Scientist: A tryptophan with arginines for neighbours marks this site on our target, a DUF3253 domain-containing protein from leotiomyceta.

The target sequence is: MPTPQNPLHTHLIRLLDARAYPKTICPSEVARALSASELQALDASEWRDVMPAIREAVWEMRDRGEVEIMQRGEVLGSEVGLEDVRGPIRVRLVRGNES

The starting design, a 92-residue minibinder, is: LKKEIRKFANMVKKEMKKYAKSQAKKAGKNIQNYYDIAEEFEHLVENAVEALLKKYEGKVSKKVLAKFKKALEKITYKASEELIKVLKKLAQ

A model of the two together, with the target as the first chain:
């Protein structure tokens, strides 16, 4: 059974849903949305500690076709993996997934 | 709007250098930390971009506003790239 109650994923979805296309969010917005108790539950001392997990969640969502990842205003090609990306990224829901 | 773009570019460059100094010790020698710091800086600057766009909303055409936004975004991305380079230097 998947464990869907990850507060990190909850904040990621909430922020993505709230950001109107074509605007984006950045992963640090998700990290900074975590409360002290949520950070503690994730075994994190500070918000930066959860950045790797957020990036992983973002790439998983992209692989499912749910989001697109962008750099400098351009959508990253699907061939660019998490280990290949360099520099700041932005994330938004794929057009048509907004409600 | 050209004067606003120039003022914005100067301010962002100044703030980038200040931000780099404030974050250098936290960054250490870990390149991923530099990317995270640059991402956060871009976010802070984009808040300023949105405020500036709202200031001129309804005072210029939507076409002019879109050009203005594009120019401010270019400045933002350039500054974040420079920030990474400055952080690498300070970590030496």
């Amino acid at each position: 059974m998947p464990t869907p109650q990850n507060p990190l994923h909850t904040h990621l979805i909430r922020l993505l849903d709230a950001r109107a296309y074509p605007k984006t969010i950045c992963p640090s917005e998700v990290a900074r949305a975590l409360s002290a108790s949520e950070l503690q539950a994730l075994d994190a001392s500070e918000w930066r500690d959860v950045m790797p997990a957020i990036r992983e969640a973002v790439w998983e969502m992209r692989d499912r076709g749910e989001v697109e990842i962008m750099q400098r205003g351009e959508v990253l090609g699907s061939e660019v993996g998490l280990e290949d990306v360099r520099g700041p990224i932005r994330v938004r829901l794929v057009r048509g997934n907004e409600s | 709007l050209k004067k606003e773009i120039r003022k914005f570019a100067n301010m962002v460059k100044k703030e980038m250098k200040k931000y780099a100094k404030s974050q250098a010790k936290k960054a250490g020698k870990n390149i991923q930390n530099y990317y995270d710091i640059a991402e956060e800086f871009e976010h802070l600057v984009e808040n300023a971009v949105e405020a500036l766009l709202k200031k001129y909303e309804g005072k210029v055409s939507k076409k002019v506003l879109a050009k203005f936004k594009k120019a401010l975004e270019k400045i933002t991305y350039k500054a974040s790239e420079e920030l990474i380079k400055v952080l690498k230097k300070l970590a030496q």

Colleague: Every structure and binding effect we discuss is computed, not measured.

Scientist: The first trial puts aspartate in place of the binder's His43, which rests against target Cys26 and Glu29. Does that weaken or strengthen predicted binding?

Colleague: It weakens it, and no reliable pose emerges. An acid beside Glu29 may be repelled.

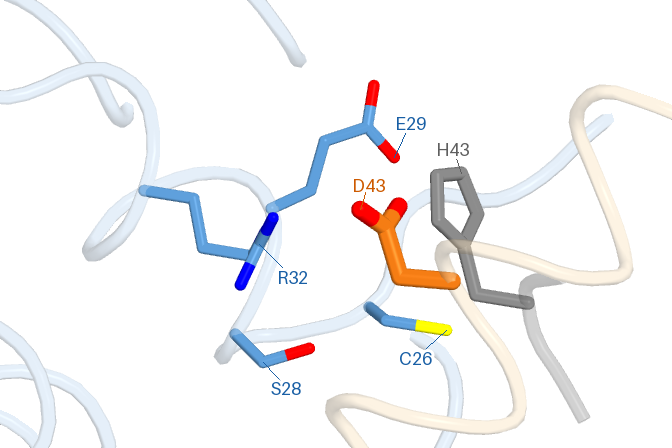
Aspartate in place of His43 near target Cys26 and Glu29, with the old side chain gray, the new one orange and target residues blue. Dashes in these pictures mark polar contacts in a single prediction; only those that persist from model to model count as bonds in the text.

Scientist: Binder Glu39 lies against target Cys26, Pro27 and Pro88. Gain, loss or no change from aspartate in its place?

Colleague: A predicted loss. The charge stays and the side chain shortens, but without a dependable pose the cause is unclear.

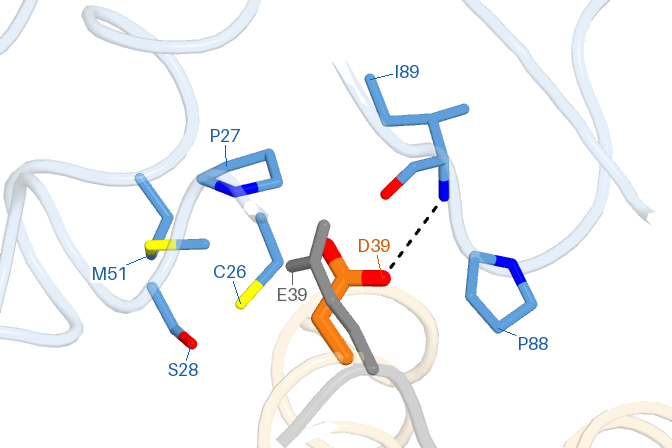
Aspartate in place of Glu39, near target Cys26, Pro27 and Pro88.

Scientist: Quick check on glutamine in place of Glu46, which forms a salt bridge with target Arg90: gain, loss or wash?

Colleague: A computed loss, with the binder's placement uncertain. Removing the charge pair probably costs this design.

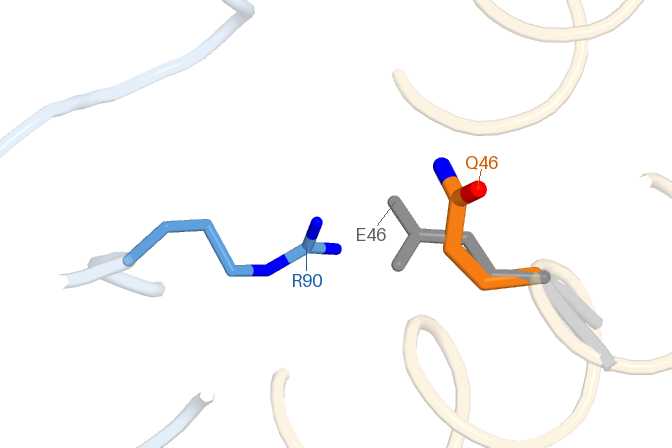
Glutamine in place of Glu46, overlaid on the earlier pose beside target Arg90.

Scientist: Take arginine in place of Gln23, glutamate in place of Asp36, serine in place of Ala38 and asparagine in place of Glu39. On the target, Gln23 hydrogen-bonds to Arg48, Asp36 meets Met51 and Arg55, and the other two touch Pro88. Weaker or stronger?

Colleague: Predicted binding is weaker. There is no trustworthy pose, and no single edit can be blamed.

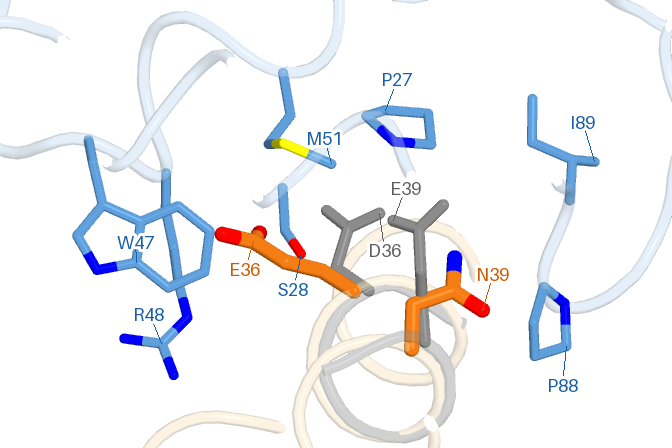
Asparagine in place of Glu39 and glutamate in place of Asp36, overlaid on the earlier pose near target Met51 and Pro88.

Scientist: Now phenylalanine in place of Tyr35, asparagine in place of Asp36, and aspartate in place of both His43 and Glu81. Tyr35 lies on target Arg86 and Gly87, and Glu81 pairs with target Arg72. Gain, loss or no change?

Colleague: A modelled loss, with no settled pose. Aspartate at 43 is unfavorable alone, though the other edits may contribute.

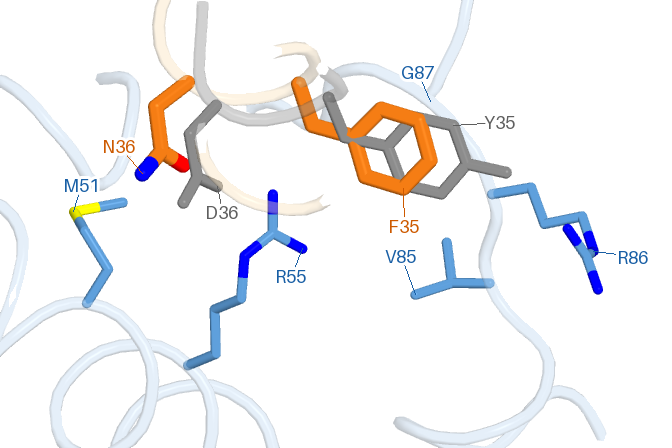
Phenylalanine in place of Tyr35 and asparagine in place of Asp36, near target Arg55 and Arg86.

Scientist: How about isoleucine in place of Tyr35, glutamine in place of Glu39, and aspartate in place of Glu50, which only grazes target Lys23? Gain, loss or wash?

Colleague: A large predicted gain, making this the running best. Ile35 and Gln39 keep their predecessors' contacts, and Gln39 adds a hydrogen bond to the backbone of target Ile89. Its amide can donate a hydrogen bond where glutamate cannot, which may help, though the edits aren't separated. Asp50 makes no lasting contact. Binder Glu40 gains a hydrogen bond to target Ser28, while the salt bridges from Glu40 to target Arg48 and Glu42 to target Arg90 disappear.

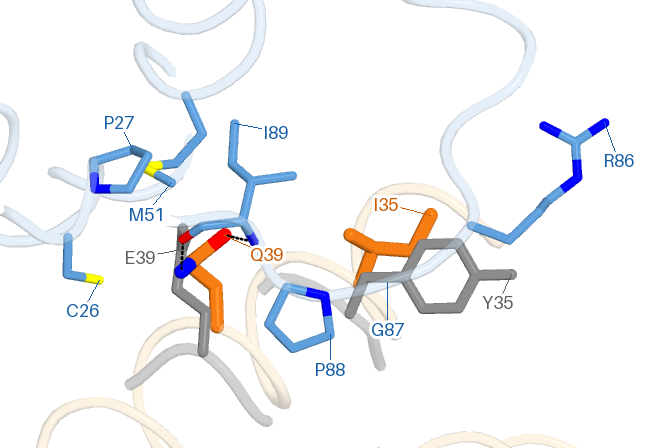
Glutamine in place of Glu39 and isoleucine in place of Tyr35, near target Arg86, Pro88 and Ile89.

Scientist: From there, consider glutamate in place of both Asp36 and Gln39, and histidine in place of Glu40, which meets target Ser28, Arg32 and Trp47. Does binding weaken or strengthen?

Colleague: It is predicted to weaken greatly, leaving no reliable pose. Losing the amide at 39 is one possible cause.

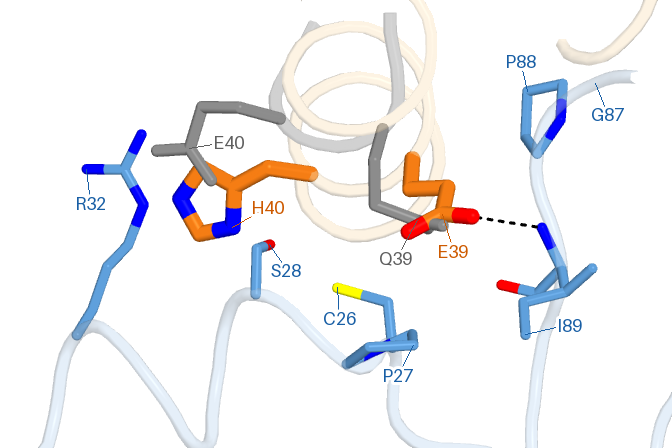
Glutamate in place of Gln39 and histidine in place of Glu40, near target Ser28, Arg32 and Ile89.

Scientist: Gain, loss or no change from tryptophan in place of Ala38, against target Pro88, with tyrosine in place of Ile35, Glu40 and His43 along the same helix?

Colleague: A large computed loss. Tyr35 only brushes the target. Yet Trp38 meets target Gly87 and Pro88, and Tyr40 and Tyr43 keep their predecessors' partners, so the contacts don't readily explain the size of the drop.

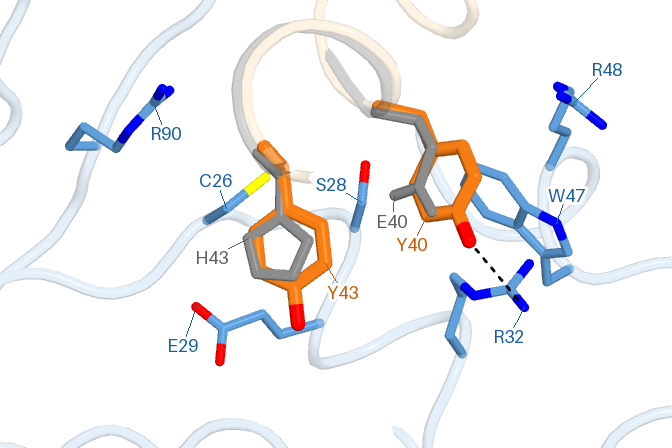
Tyrosine in place of Glu40 and His43, near target Glu29, Arg32 and Trp47.

Scientist: Quick check on phenylalanine in place of Ala38 and His43, plus arginine in place of Glu46, now scarcely reaching target Arg90: gain, loss or wash?

Colleague: A large predicted loss, without a dependable pose. Crowding by the rings and repulsion from Arg90 are both plausible.

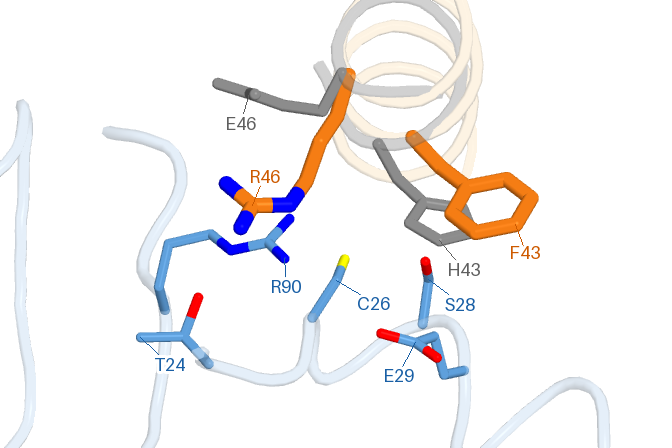
Phenylalanine in place of His43 and arginine in place of Glu46, overlaid on the earlier pose near target Glu29 and Arg90.

Scientist: Next is glutamate in place of Gln32, which grazes target Arg55, and aspartate in place of His43 and Tyr77, the latter resting on target Arg72. Weaker or stronger?

Colleague: Much weaker in the prediction, with the placement unresolved. Aspartate at 43 is again a suspect, as is losing the tyrosine ring.

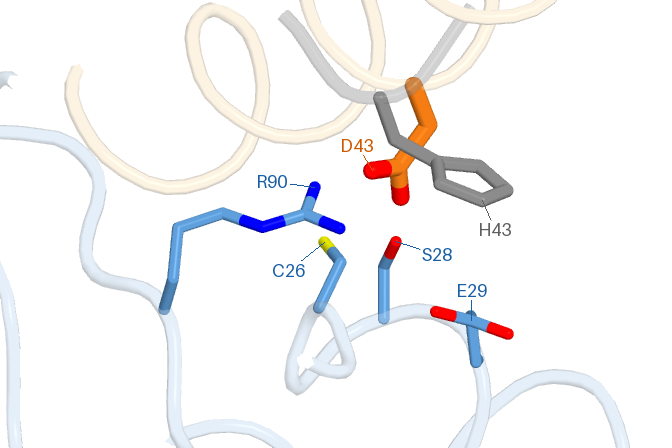
Aspartate in place of His43, overlaid on the earlier pose near target Cys26 and Glu29.

Scientist: What about threonine in place of Asp36, aspartate in place of Gln39, and alanine in place of Ser80, which skims target Pro88? Gain, loss or no change?

Colleague: A large modelled loss. Thr36 touches target Trp47, Arg48 and Met51 and hydrogen-bonds to Arg55, while Ala80 stays peripheral. Asp39 trades glutamine's packing and backbone bond for a salt bridge to target Arg90, possibly a poor exchange.

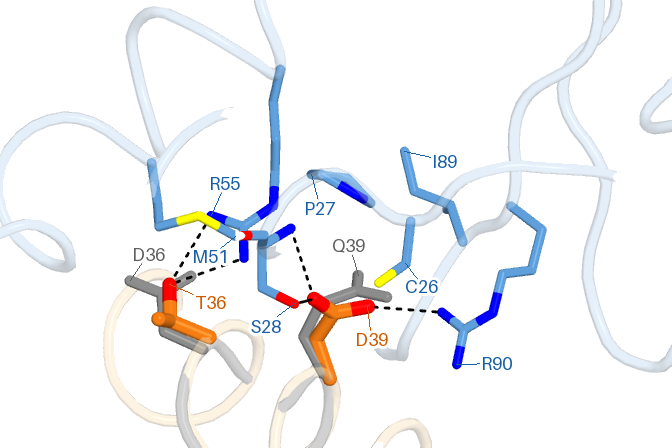
Aspartate in place of Gln39 and threonine in place of Asp36, near target Met51, Arg55 and Arg90.

Scientist: Take alanine in place of Gln23, serine in place of Lys26, leucine in place of Asp36 and threonine in place of Ile37. Gln23 bonds to target Arg48, which Lys26 and Ile37 just brush. Gain, loss or wash?

Colleague: A large predicted loss, with no credible pose. Target Arg48 and Arg55 both lose polar partners, which may explain it.

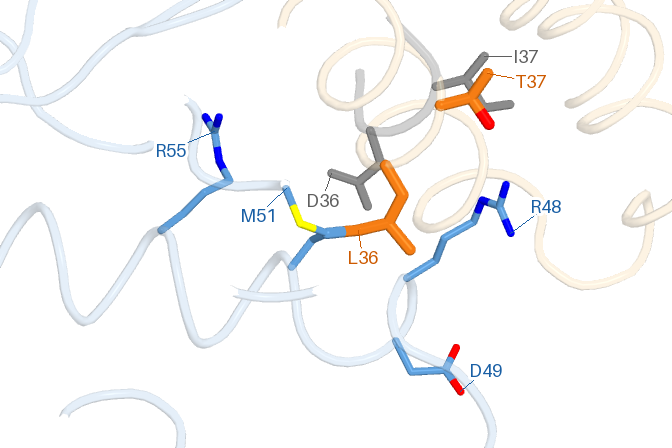
Leucine in place of Asp36 and threonine in place of Ile37, near target Arg48 and Arg55.

Scientist: Now glycine in place of Asn33, which has no stable target contact, with aspartate in place of Gln39, histidine in place of Glu40 and glutamine in place of Glu46. Does that weaken or strengthen binding?

Colleague: It strengthens predicted binding and becomes the running best. Asp39 now nestles against target Pro27, Ser28 and Met51, hydrogen-bonding to Ser28's backbone and side chain. His40 lies on target Trp47 and bonds to Arg32, Gln46 bonds to target Arg90, and Gly33 stays clear. Target Arg48 swaps its bond with binder Gln23 for one with Lys26's backbone. Asp39, His40 and Gln46 all appear in earlier losing designs, so their value probably depends on their neighbours.

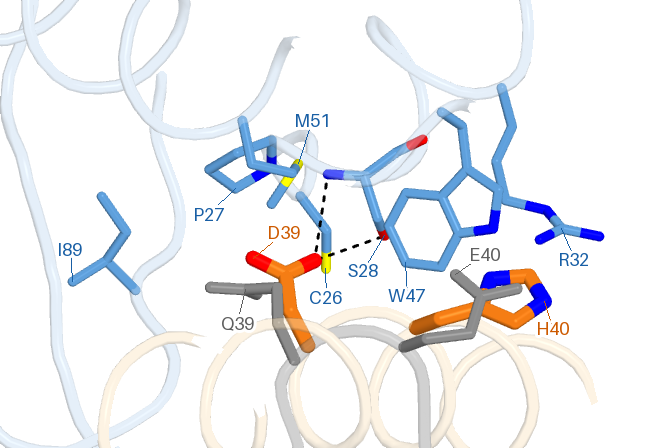
Aspartate in place of Gln39 and histidine in place of Glu40, near target Ser28, Arg32 and Trp47.

Scientist: In this design, binder His43 also hydrogen-bonds to target Glu29. Gain, loss or no change from aspartate in its place?

Colleague: A large computed loss, and no firm pose. It likely turns a hydrogen bond into repulsion between acids.

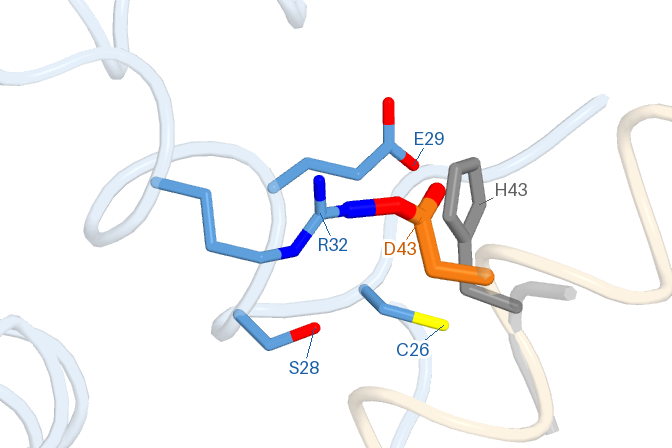
Aspartate in place of His43, near target Cys26 and Glu29.

Scientist: Quick check on glutamine in place of Glu42, currently salt-bridged to target Arg90: gain, loss or wash?

Colleague: A predicted loss. Gln42 only skims Arg90 and nearby residues, and binder Asp39 loses its packing against target Ser28. The charge at 42 seems to matter here.

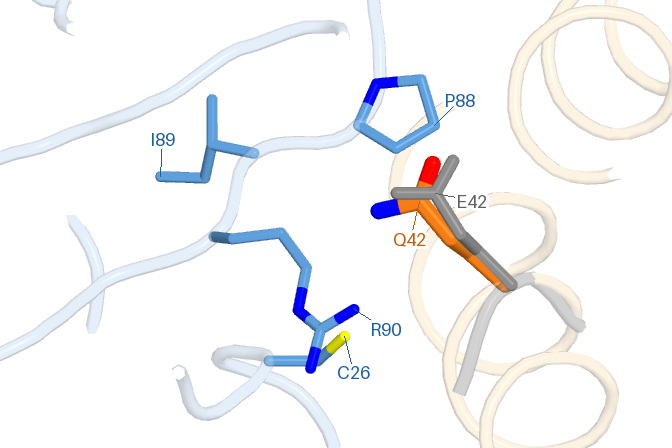
Glutamine in place of Glu42, near target Pro88 and Arg90.

Scientist: Binder Asp36 touches target Arg48 and Met51 and forms a salt bridge with Arg55. Does threonine in its place weaken or strengthen binding?

Colleague: It strengthens modelled binding, and the edit joins the running best. Thr36 hydrogen-bonds to Arg55 and adds target Trp47 to its packing. Its methyl group probably suits that nonpolar patch while its hydroxyl serves the arginine. Binder Gln23 regains its bond to Arg48, and His40 gains one to target Ser28, though Asp39 stops packing there. The earlier loss involving Thr36 thus probably reflects its company.

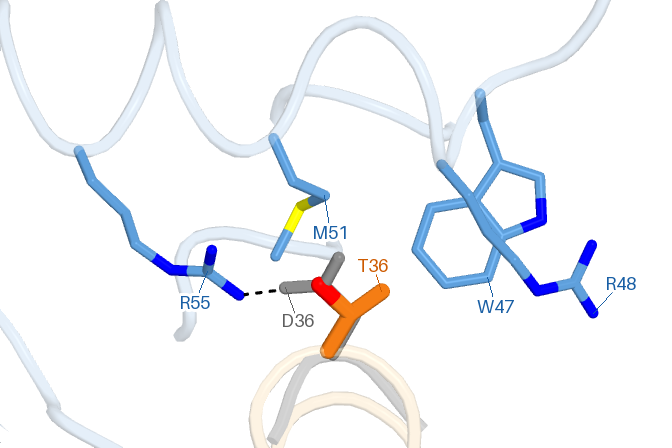
Threonine in place of Asp36, near target Trp47, Arg48, Met51 and Arg55.

Scientist: Gain, loss or no change from leucine in place of Thr36, among those same partners?

Colleague: A large predicted loss, with no reliable placement. Leucine is bulkier and its side chain cannot hydrogen-bond, and either could matter.

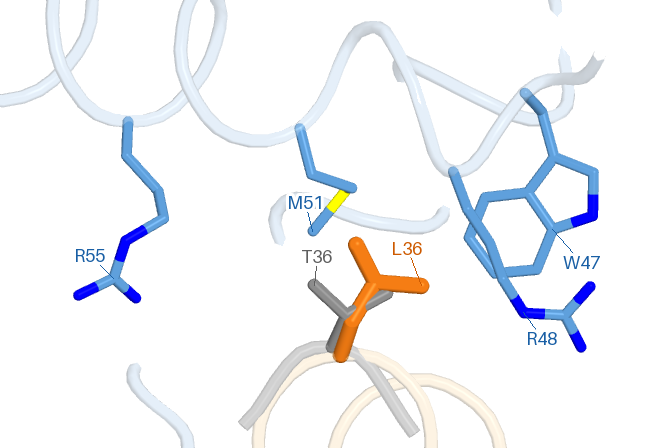
Leucine in place of Thr36, near target Trp47, Met51 and Arg55.

Scientist: And tryptophan in place of Ile84, which lightly touches target Arg86, Gly87 and Pro88: gain, loss or wash?

Colleague: A large computed loss. The pose is uncertain, but that loop may leave too little room for the rings.

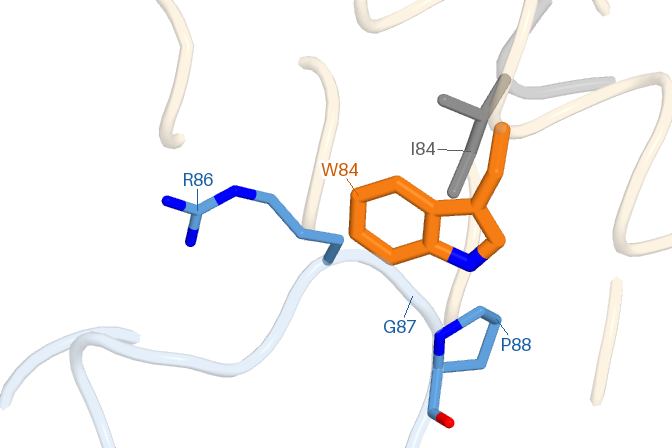
Tryptophan in place of Ile84, overlaid on the earlier pose near target Arg86, Gly87 and Pro88.

Scientist: Consider valine in place of Glu42, lysine in place of Tyr77 and asparagine in place of Glu81. On the target, Glu42 pairs with Arg90, Tyr77 covers Arg72 and Gly73, and Glu81 pairs with Arg72. Weaker or stronger?

Colleague: Predicted binding is far weaker, without a settled pose. Removing two salt bridges and adding positive charge near Arg72 could each contribute.

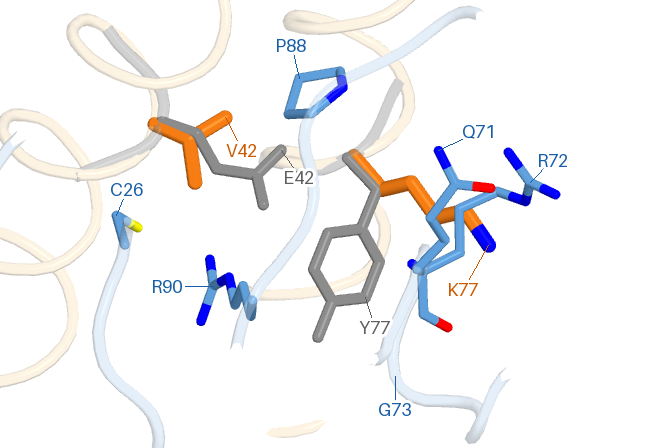
Lysine in place of Tyr77 and valine in place of Glu42, overlaid on the earlier pose near target Arg72 and Arg90.

Scientist: Which design is best overall?

Colleague: The one carrying Gly33, Ile35, Thr36, Asp39, His40, Gln46 and Asp50. It is predicted to bind far better than the start, with a confidently modelled interface.

Its sequence is: LKKEIRKFANMVKKEMKKYAKSQAKKAGKNIQGYITIADHFEHLVQNAVDALLKKYEGKVSKKVLAKFKKALEKITYKASEELIKVLKKLAQ

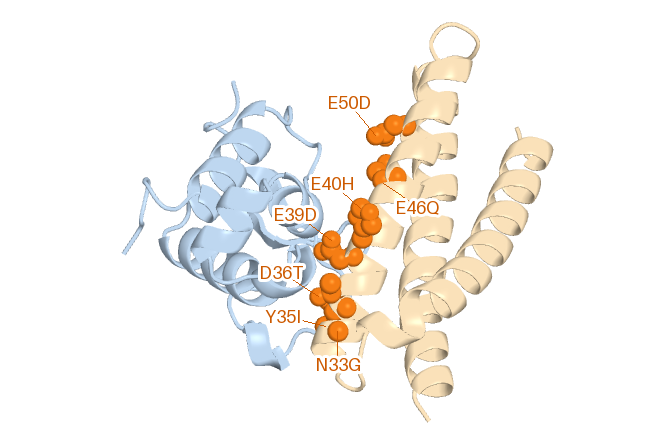
The final complex, with the target pale blue, the binder pale orange and side chains that differ from the start as orange spheres.

Scientist: So what does this target want from a binder?

Colleague: The predictions favor a mostly polar face on the binder's second helix. Single edits give the clearest support to small, hydroxyl-bearing Thr36 by target Trp47 and Arg55, acidic Glu42 against target Arg90, and His43 beside target Cys26 and Glu29.

Other choices are favored only in combination: nonpolar Ile35 on target Arg86 and Gly87, Asp39 accepting hydrogen bonds from target Ser28, His40 against target Arg32 and Trp47, and Gln46 bonding to target Arg90. At the edges, binder Gln23 holds target Arg48, while Tyr77 and Glu81 offer target Arg72 a ring and an acid.

The predictions disfavor aspartate at 43, leucine at 36, tryptophan at 84 and a neutralized Glu42, and, less certainly, large rings at 38. Positions 39, 40 and 46 are best judged together, since the same side chains appear in both predicted gains and losses.